A phenylalanine on a loop, beside a proline and near an arginine-rich helix, is the most distinctive residue of this site on large ribosomal subunit protein uL16 from Burkholderia mallei.

Target: MLQPKRRKYRKEQKGRNTGIATRGNAVSFGEFGLKAVGRGRLTARQIEAARRAMTRHIKRGGRIWIRIFPDKPISQKPAEVRMGNGKGNPEYYVAEIQPGKMLYEMDGVSEELAREAFRLAAAKLPLKTTFIVRQLGA

Starting nanobody binder: QWQLVESGGGLVQAGGSLRLSCTASGFTYRLILYGWYRQTAGNEREWVAFIYDVGQTRYADSVKGRFTISRDNAKNTVYLQMNSLKPEDTAVYYCAAIADDDDDRYHWGQGTPVTVSS

Co-folded model of the target and the binder:
């Protein structure tokens, strides 16, 4: 049986949503952050729903940063419909989230308000999250 | 019917600049995310930059510091300012958008070619 060398071995090490976030895992813009504890995939609609939940709660009281973007293509559809009938590239994009990834940041509000806003945002997301304070001492 | 129309591509020497535009029309739903991708022959499209309708941006590492994405909501237009261009930036550049609908699929323009000569 043939023993493929370096190319096959390297390709098999790539791919899935595994590992822990090594970038974008600290509060960088605001005072408070919502960090992923779980792992998952977020669509643009989920990202926006969480943002709207926070905005509704803080109204005009603060500022929100979105730290996640749906930049990863998912080529295979979960529904077994329309195989090969549409336009050439039926692409579906998500943000792949690893544990430790900062999802949102906020400032310009009290810690109590930020915690509640993030709780409402987390309810829109399909993964566990935790609240982070940039500087303990406020 | 909806359209995304790119313009501004062309031939430029290394170190030069180009500004790409993408104008959206005919969408029934609000567009929540715009992006630029690029593609060379035989390869998958490569993400370049995103901008949310609320103004926040993100860039691929290969273009960070050289490219700037921006938008003009009054004109339904997204721009990609490309500075300090390198031959490696040669590609067909595609505009993409995600509508606030049930589909979550990207809507794509036809592409505008950019060639950076050495």
């Amino acid at each position: 049986m043939l023993q493929p060398k370096r190319r096959k071995y390297r390709k098999e090490q790539k791919g899935r949503n595994t590992g822990i976030a090594t970038r974008g895992n600290a509060v960088s813009f605001g005072e408070f952050g919502l960090k992923a504890v779980g792992r998952g995939r977020l669509t643009a609609r989920q990202i926006e729903a969480a943002r709207r939940a926070m905005t509704r709660h803080i109204k005009r009281g603060g500022r929100i940063w979105i730290r996640i973007f749906p930049d990863k293509p998912i080529s295979q559809k979960p529904a077994e419909v329309r195989m090969g009938n549409g336009k050439g590239n039926p692409e579906y994009y998500v943000a792949e989230i690893q544990p430790g990834k900062m999802l949102y940041e906020m400032d310009g509000v009290s810690e109590e308000l930020a915690r509640e806003a993030f709780r409402l945002a987390a309810a829109k997301l399909p993964l566990k999250t935790t609240f982070i304070v940039r500087q303990l001492g406020a | 019917q909806w359209q995304l129309v790119e313009s501004g591509g062309g031939l430029v020497q290394a170190g030069g600049s180009l500004r790409l535009s993408c104008t959206a029309s005919g969408f029934t739903y609000r567009l929540i995310l715009y992006g630029w991708y690029r593609q060379t022959a035989g390869n998958e499209r490569e993400w370049v930059a995103f901008i949310y309708d609320v103004g926040q941006t993100r860039y691929a590492d290969s273009v960070k510091g050289r490219f700037t994405i921006s938008r003009d909501n009054a004109k339904n237009t997204v721009y990609l300012q490309m500075n300090s261009l390198k031959p490696e930036d040669t590609a067909v550049y595609y505009c993409a958008a995600i509508a606030d609908d049930d589909d979550d699929r990207y809507h794509w323009g036809q592409g505008t070619p950019v060639t950076v000569s050495s």

All structures here are modelled, and all outcomes are predicted from them rather than measured. Numbering is sequential along each chain, not an antibody scheme. Replacements are always in the binder, and each round builds on the running best.

Q: D104 in CDR3 forms a salt bridge with target R45. Statement: D104->G would impair predicted recognition of the target. True?

A: Not true; predicted recognition stays steady, and the starting design remains. The pose shifts and binder D100 pairs with target R45, perhaps making up for the lost bridge.

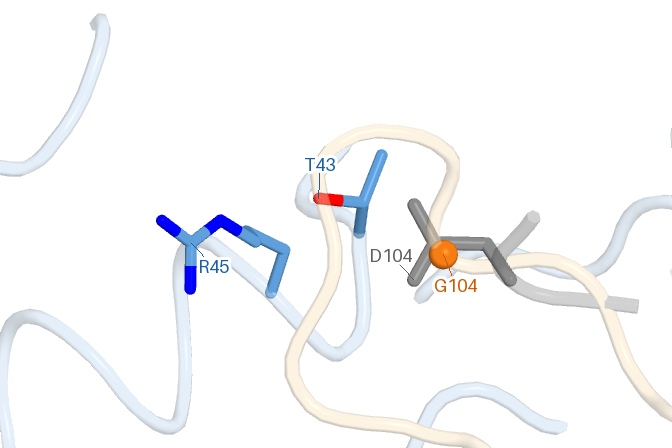
D104->G near target T43 and R45, with the old side chain gray, the new orange and target residues blue. The close-ups each come from a single predicted structure, whose polar contacts are dashed; the text counts only contacts that most of the models share.

Q: Y29 in CDR1 has no steady contact; Y52 in CDR2 touches target I47, I66 and F69 and hydrogen-bonds to I68's backbone. Does Y29->S + Y52->W make the modelled association less stable?

A: No, it becomes more stable in the model, and both replacements are kept. In a shifted pose, W52 also reaches target A44 and P70. Its larger ring plausibly fills this hydrophobic patch better, though neither replacement is tested alone.

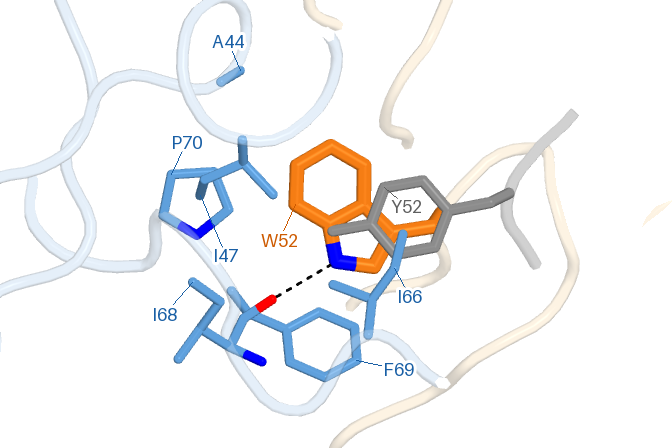
Y52->W among target A44, I47, I66, F69 and P70.

Q: In CDR3, D101 makes a backbone hydrogen bond to target R45, while Y106 makes one to target E91 and rests on Y93. Could you tell me whether D101->Q + Y106->W improves predicted affinity?

A: No, predicted affinity is steady, and neither is kept. Both bonds survive a shift in pose, as backbone bonds can when side chains change. W106 spreads onto target E91 and Y92 without evident net benefit.

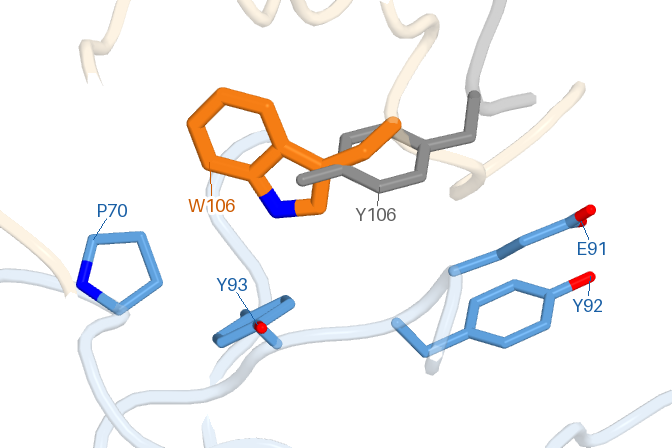
Y106->W beside target P70, E91, Y92 and Y93.

Q: In CDR2, V54 touches target R51 and Q56 touches target I66. I'm curious: does V54->S + Q56->S leave the target bound more firmly in the model than the running best does?

A: Yes, firmer binding is predicted, and both serines carry forward. The pose shifts, both contacts persist, and S56 hydrogen-bonds to the backbone of target I66. Small polar side chains may sit more easily along this strand.

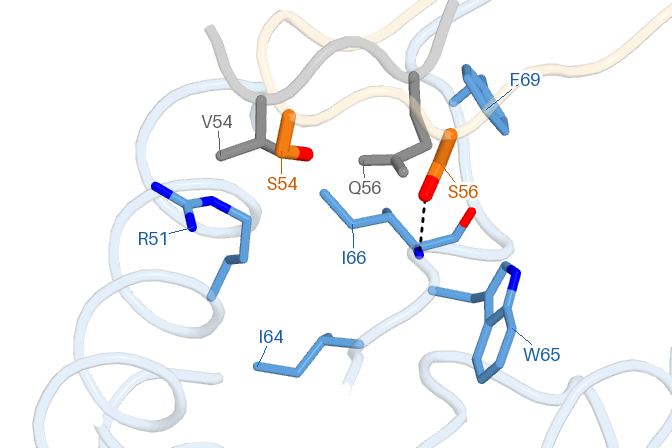
V54->S + Q56->S near target R51, W65 and I66.

Q: D104 now touches target T43 and R45 and hydrogen-bonds to the backbone of A44 and R45. Statement: D104->H would impair predicted recognition. True?

A: Probably true, so aspartate stays. In a shifted pose, H104 touches target A44 and R45 without those bonds. Aspartate may better suit the free backbone NH groups at the start of a helix.

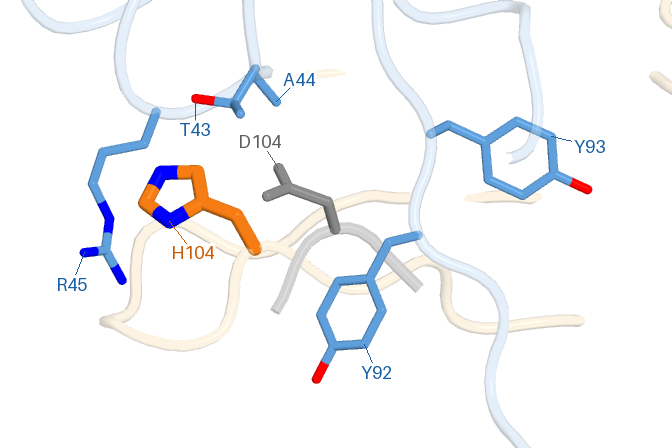
D104->H beside target T43, A44 and R45.

Q: L33 in CDR1 lies against target F69 and P70, and D104 bonds to the target backbone at A44 and R45. Does L33->I + D104->H make the modelled association less stable?

A: Yes, it is predicted to be far less stable, and both are dropped. No reliable pose emerges, so contacts cannot explain the loss.

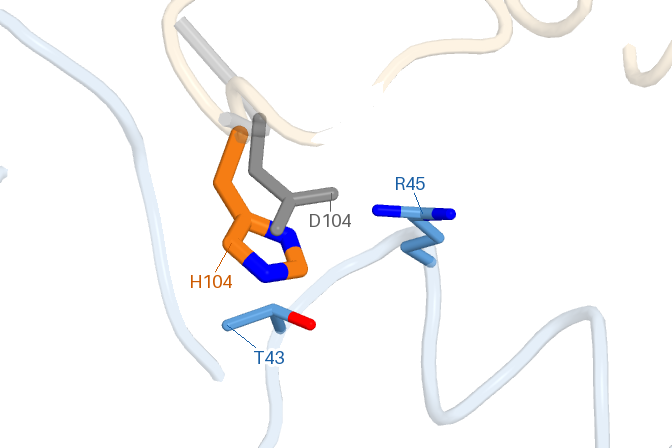
D104->H near target T43 and R45, with the old binder overlaid on the new pose.

Q: W52 spans target A44, I47, I66, F69 and P70, while D104 holds the start of the target helix. Would you tell me whether W52->Y + D104->G improves predicted affinity?

A: No, predicted affinity drops, and the running best stands. Y52 misses target A44 and P70, and G104 makes only glancing contacts. Glycine was tolerated in round 1, but there it removed a salt bridge rather than bonds to the backbone, so either replacement could matter here.

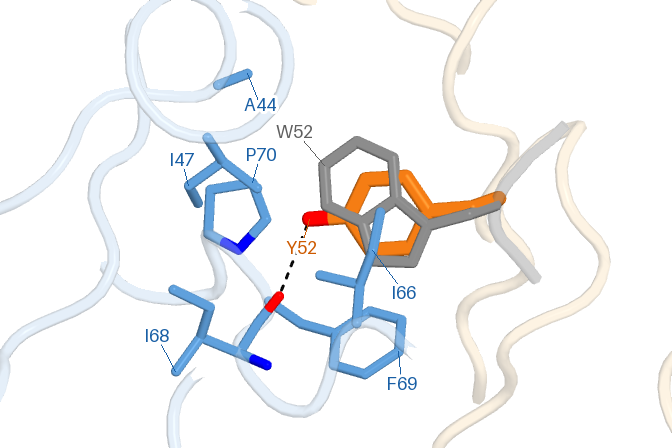
W52->Y among target A44, I47, I66, F69 and P70.

Q: W52 covers the same patch, and R58 in CDR2 touches target F69 near the like-charged K101. I wonder whether W52->Y + R58->K gives firmer predicted binding?

A: No, the modelled hold is less firm, and neither is kept. K58 reproduces arginine's contacts, whereas Y52 again loses target A44 and P70, making the smaller ring the likelier cause.

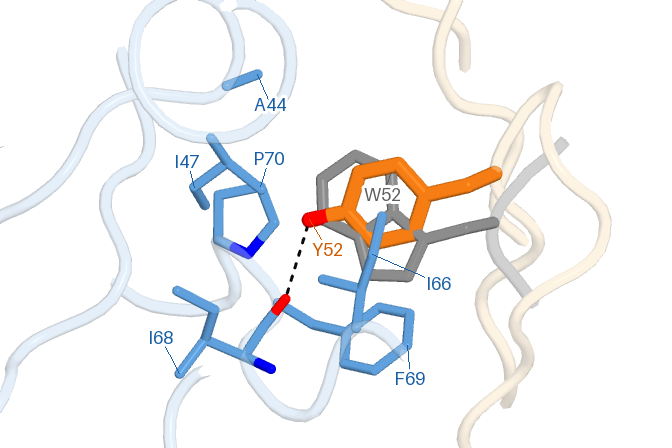
W52->Y with target A44, I66, I68, F69 and P70.

Q: R105 in CDR3 rests on target P90, close to the positive K87. Statement: R105->I would impair predicted recognition. True?

A: Not true; predicted recognition improves, giving a new running best. I105 touches target P90 and Y92. Added nonpolar contact and relief from charge repulsion are both plausible reasons.

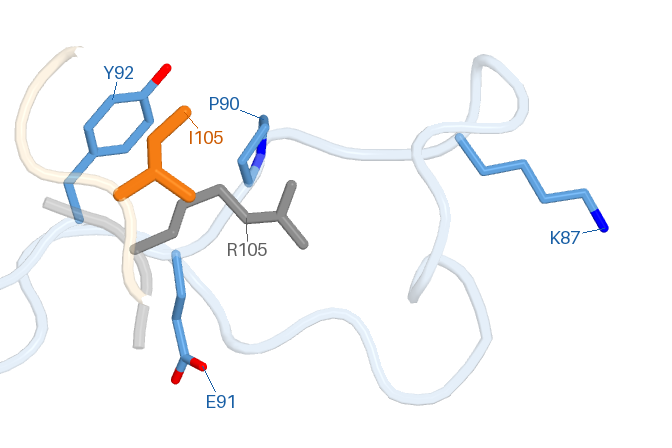
R105->I beside target K87, P90 and Y92.

Q: S29 has no lasting contact, and I105 sits on target P90 and Y92. Does S29->Y + I105->K make the modelled association less stable?

A: Yes, predicted stability falls, and both are discarded. Y29 still finds no partner, while K105 touches target P90, E91 and Y92. The restored positive charge may be costly, as may the lost salt bridge between binder D103 and target R45.

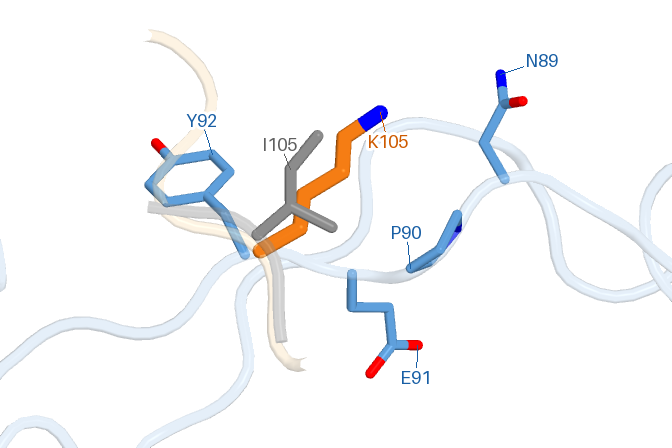
I105->K beside target N89, P90, E91 and Y92.

Q: R58 touches target F69, D102 in CDR3 grazes target R45, and I105 meets target P90 and Y92. Could you say whether R58->K + D102->G + I105->R improves predicted affinity?

A: Yes, predicted affinity improves slightly, and all three carry forward. K58 stays on target F69, G102 makes a backbone hydrogen bond to target R45, and R105 keeps only target P90. Since round 9 favored isoleucine, the other replacements may offset arginine's return, perhaps through glycine's flexibility.

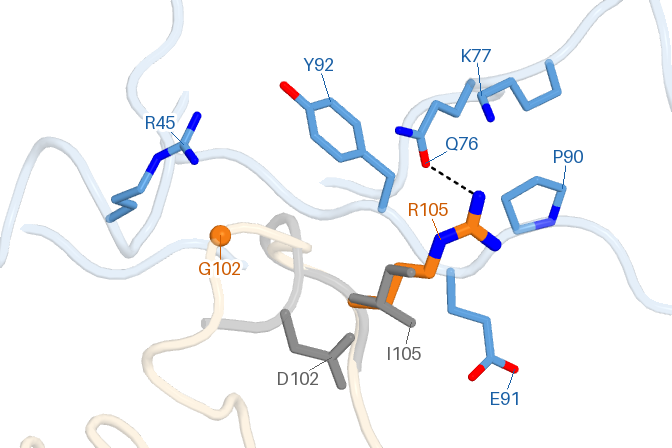
D102->G + I105->R near target R45, P90 and Y92.

Q: Y34 in CDR1 has no steady contact, and I98 in CDR3 touches target A44. I'm curious: would Y34->F + I98->V hold the target more firmly in the model?

A: No, weaker binding is predicted, and neither stays. V98 still touches target A44 and F34 remains out of contact, which explains little. Elsewhere, binder D61 loses its salt bridge with target R23, suggesting an indirect effect.

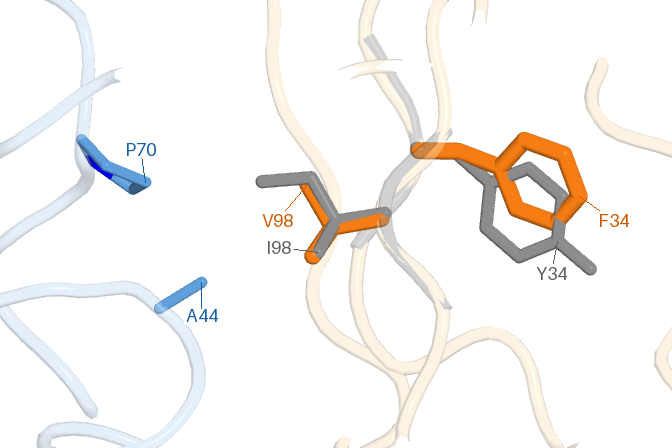
Y34->F + I98->V with target A44 and P70.

Q: W52 fills the hydrophobic patch, and S56 bonds to the backbone of target I66. Statement: W52->Y + S56->Q would impair predicted recognition. True?

A: True, predicted recognition is greatly impaired, and the running best stands. The pose shifts: Y52 loses target A44, I47 and P70, and Q56 leaves the strand for target F29. Together these positions may hold CDR2 in register.

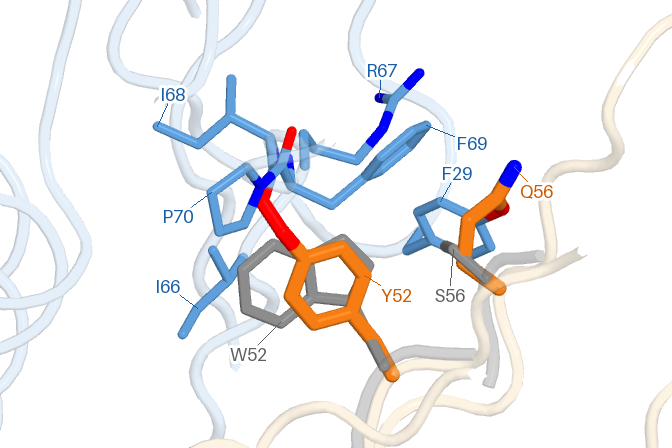
W52->Y + S56->Q near target F29, I66 and F69, with the old binder overlaid on the new pose.

Q: W52 occupies its patch, while D104 touches target T43 and Y92 and bonds to R45's backbone. Does W52->V + D104->L make the modelled association less stable?

A: Yes, far less stable by prediction, so both are dropped. The pose is too uncertain to read, though valine's small size and leucine's lack of a hydrogen-bonding side chain could both contribute.

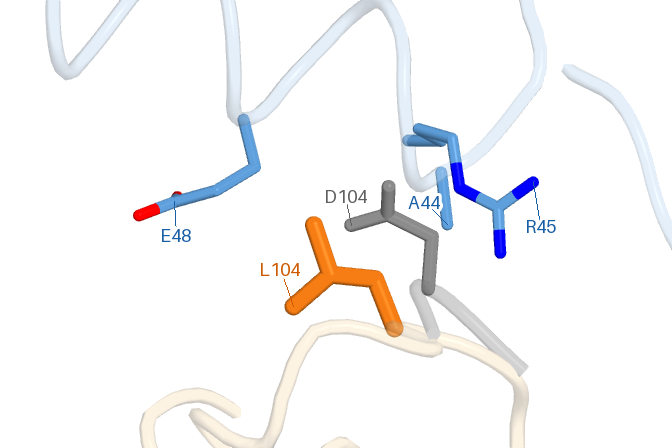
D104->L near target A44, R45 and E48, with the old binder overlaid on the new pose.

Q: D53 in CDR2 makes no consistent contact. Would you tell me whether D53->S improves predicted affinity?

A: No, predicted affinity is about the same, and aspartate remains. S53 only brushes target E48, so this position seems to contribute little.

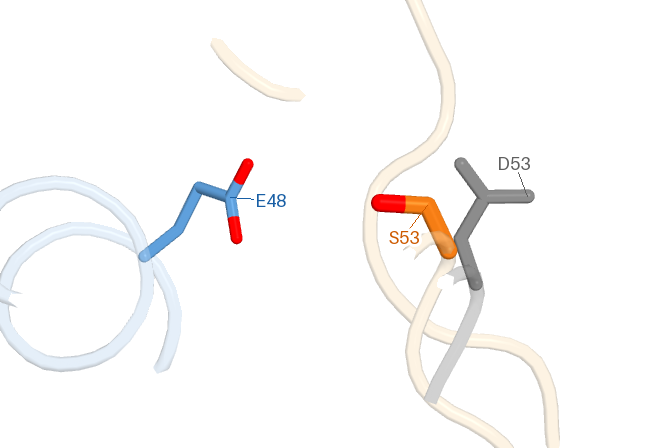
D53->S near target E48.

Q: K58 touches target F69, D100 in CDR3 forms a salt bridge with target R52, and R105 rests on target P90. I wonder whether K58->M + D100->W + R105->N gives firmer predicted binding?

A: No, the modelled hold is far weaker, and none is kept. M58 retains target F69, W100 lies against target E48, A49 and R52, and N105 loses contact. Giving up the salt bridge may hurt, as may binder D104's lost bond to target R45, but the causes cannot be separated.

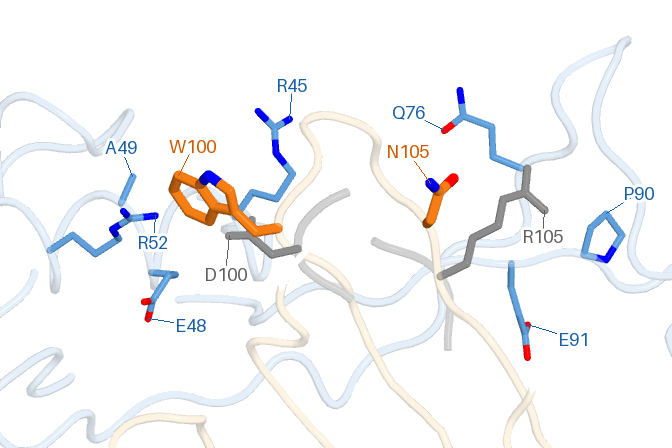
D100->W + R105->N near target E48, A49, R52 and P90.

Q: R30 in CDR1 pairs with target E48 near R51 and R52, S56 bonds to target I66, and I98 touches target A44. Statement: R30->S + S56->N + I98->V would impair predicted recognition. True?

A: True, predicted recognition suffers greatly, and all are discarded. N56 and V98 keep their partners, but S30 loses the salt bridge and binder W52 its bond to target I68. Those losses may contribute, although I98->V also appeared in round 12's decline.

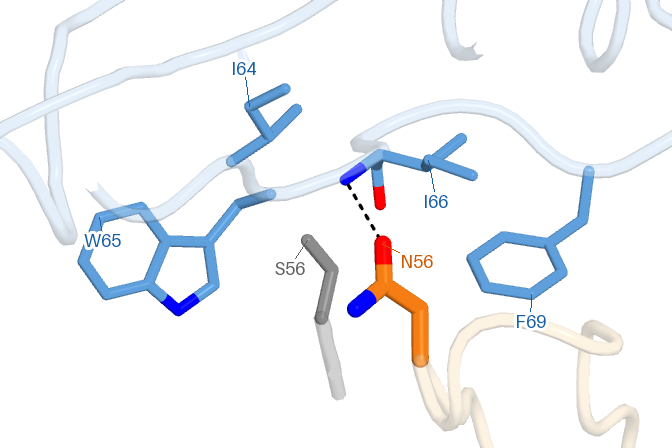
S56->N beside target I64, W65, I66 and F69.

The overall best comes from round 11 and is predicted to bind far better than the start. It carries Y29->S + Y52->W + V54->S + Q56->S + R58->K + D102->G.

Final binder: QWQLVESGGGLVQAGGSLRLSCTASGFTSRLILYGWYRQTAGNEREWVAFIWDSGSTKYADSVKGRFTISRDNAKNTVYLQMNSLKPEDTAVYYCAAIADDGDDRYHWGQGTPVTVSS

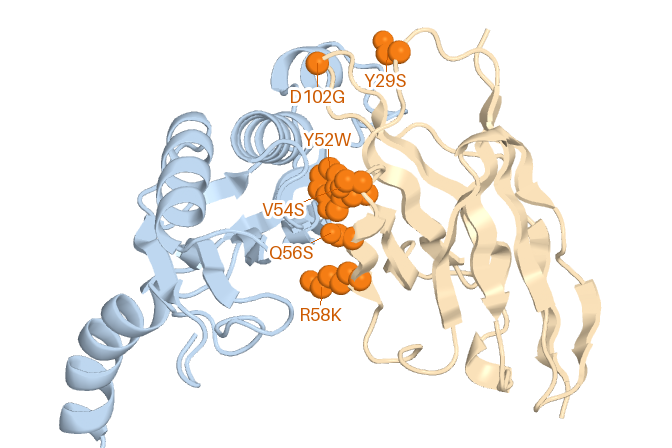
The final complex, with the target pale blue, the binder pale orange and side chains that differ from the start as orange spheres.

The predictions favor a large aromatic, tryptophan, at binder position 52, covering target F69 and its neighbors A44, I47, I66 and P70. Beside it they favor small polar residues at 54 and 56, the latter bonding to the target strand. Along the target helix, the preferred design places D104 at the backbone of target R45, a flexible G102 nearby, D100 against target R52 and R30 against target E48. Binder Y37, Y106 and W108 gather on target Y93. At binder position 105, isoleucine does better than arginine when tested alone, although the best design carries arginine.

The predictions discourage shrinking binder residue 52 or 98, putting histidine or leucine at 104, and giving up the salt bridges at 30 and 100. Most of these preferences rest on combined replacements, so each position's share remains an inference.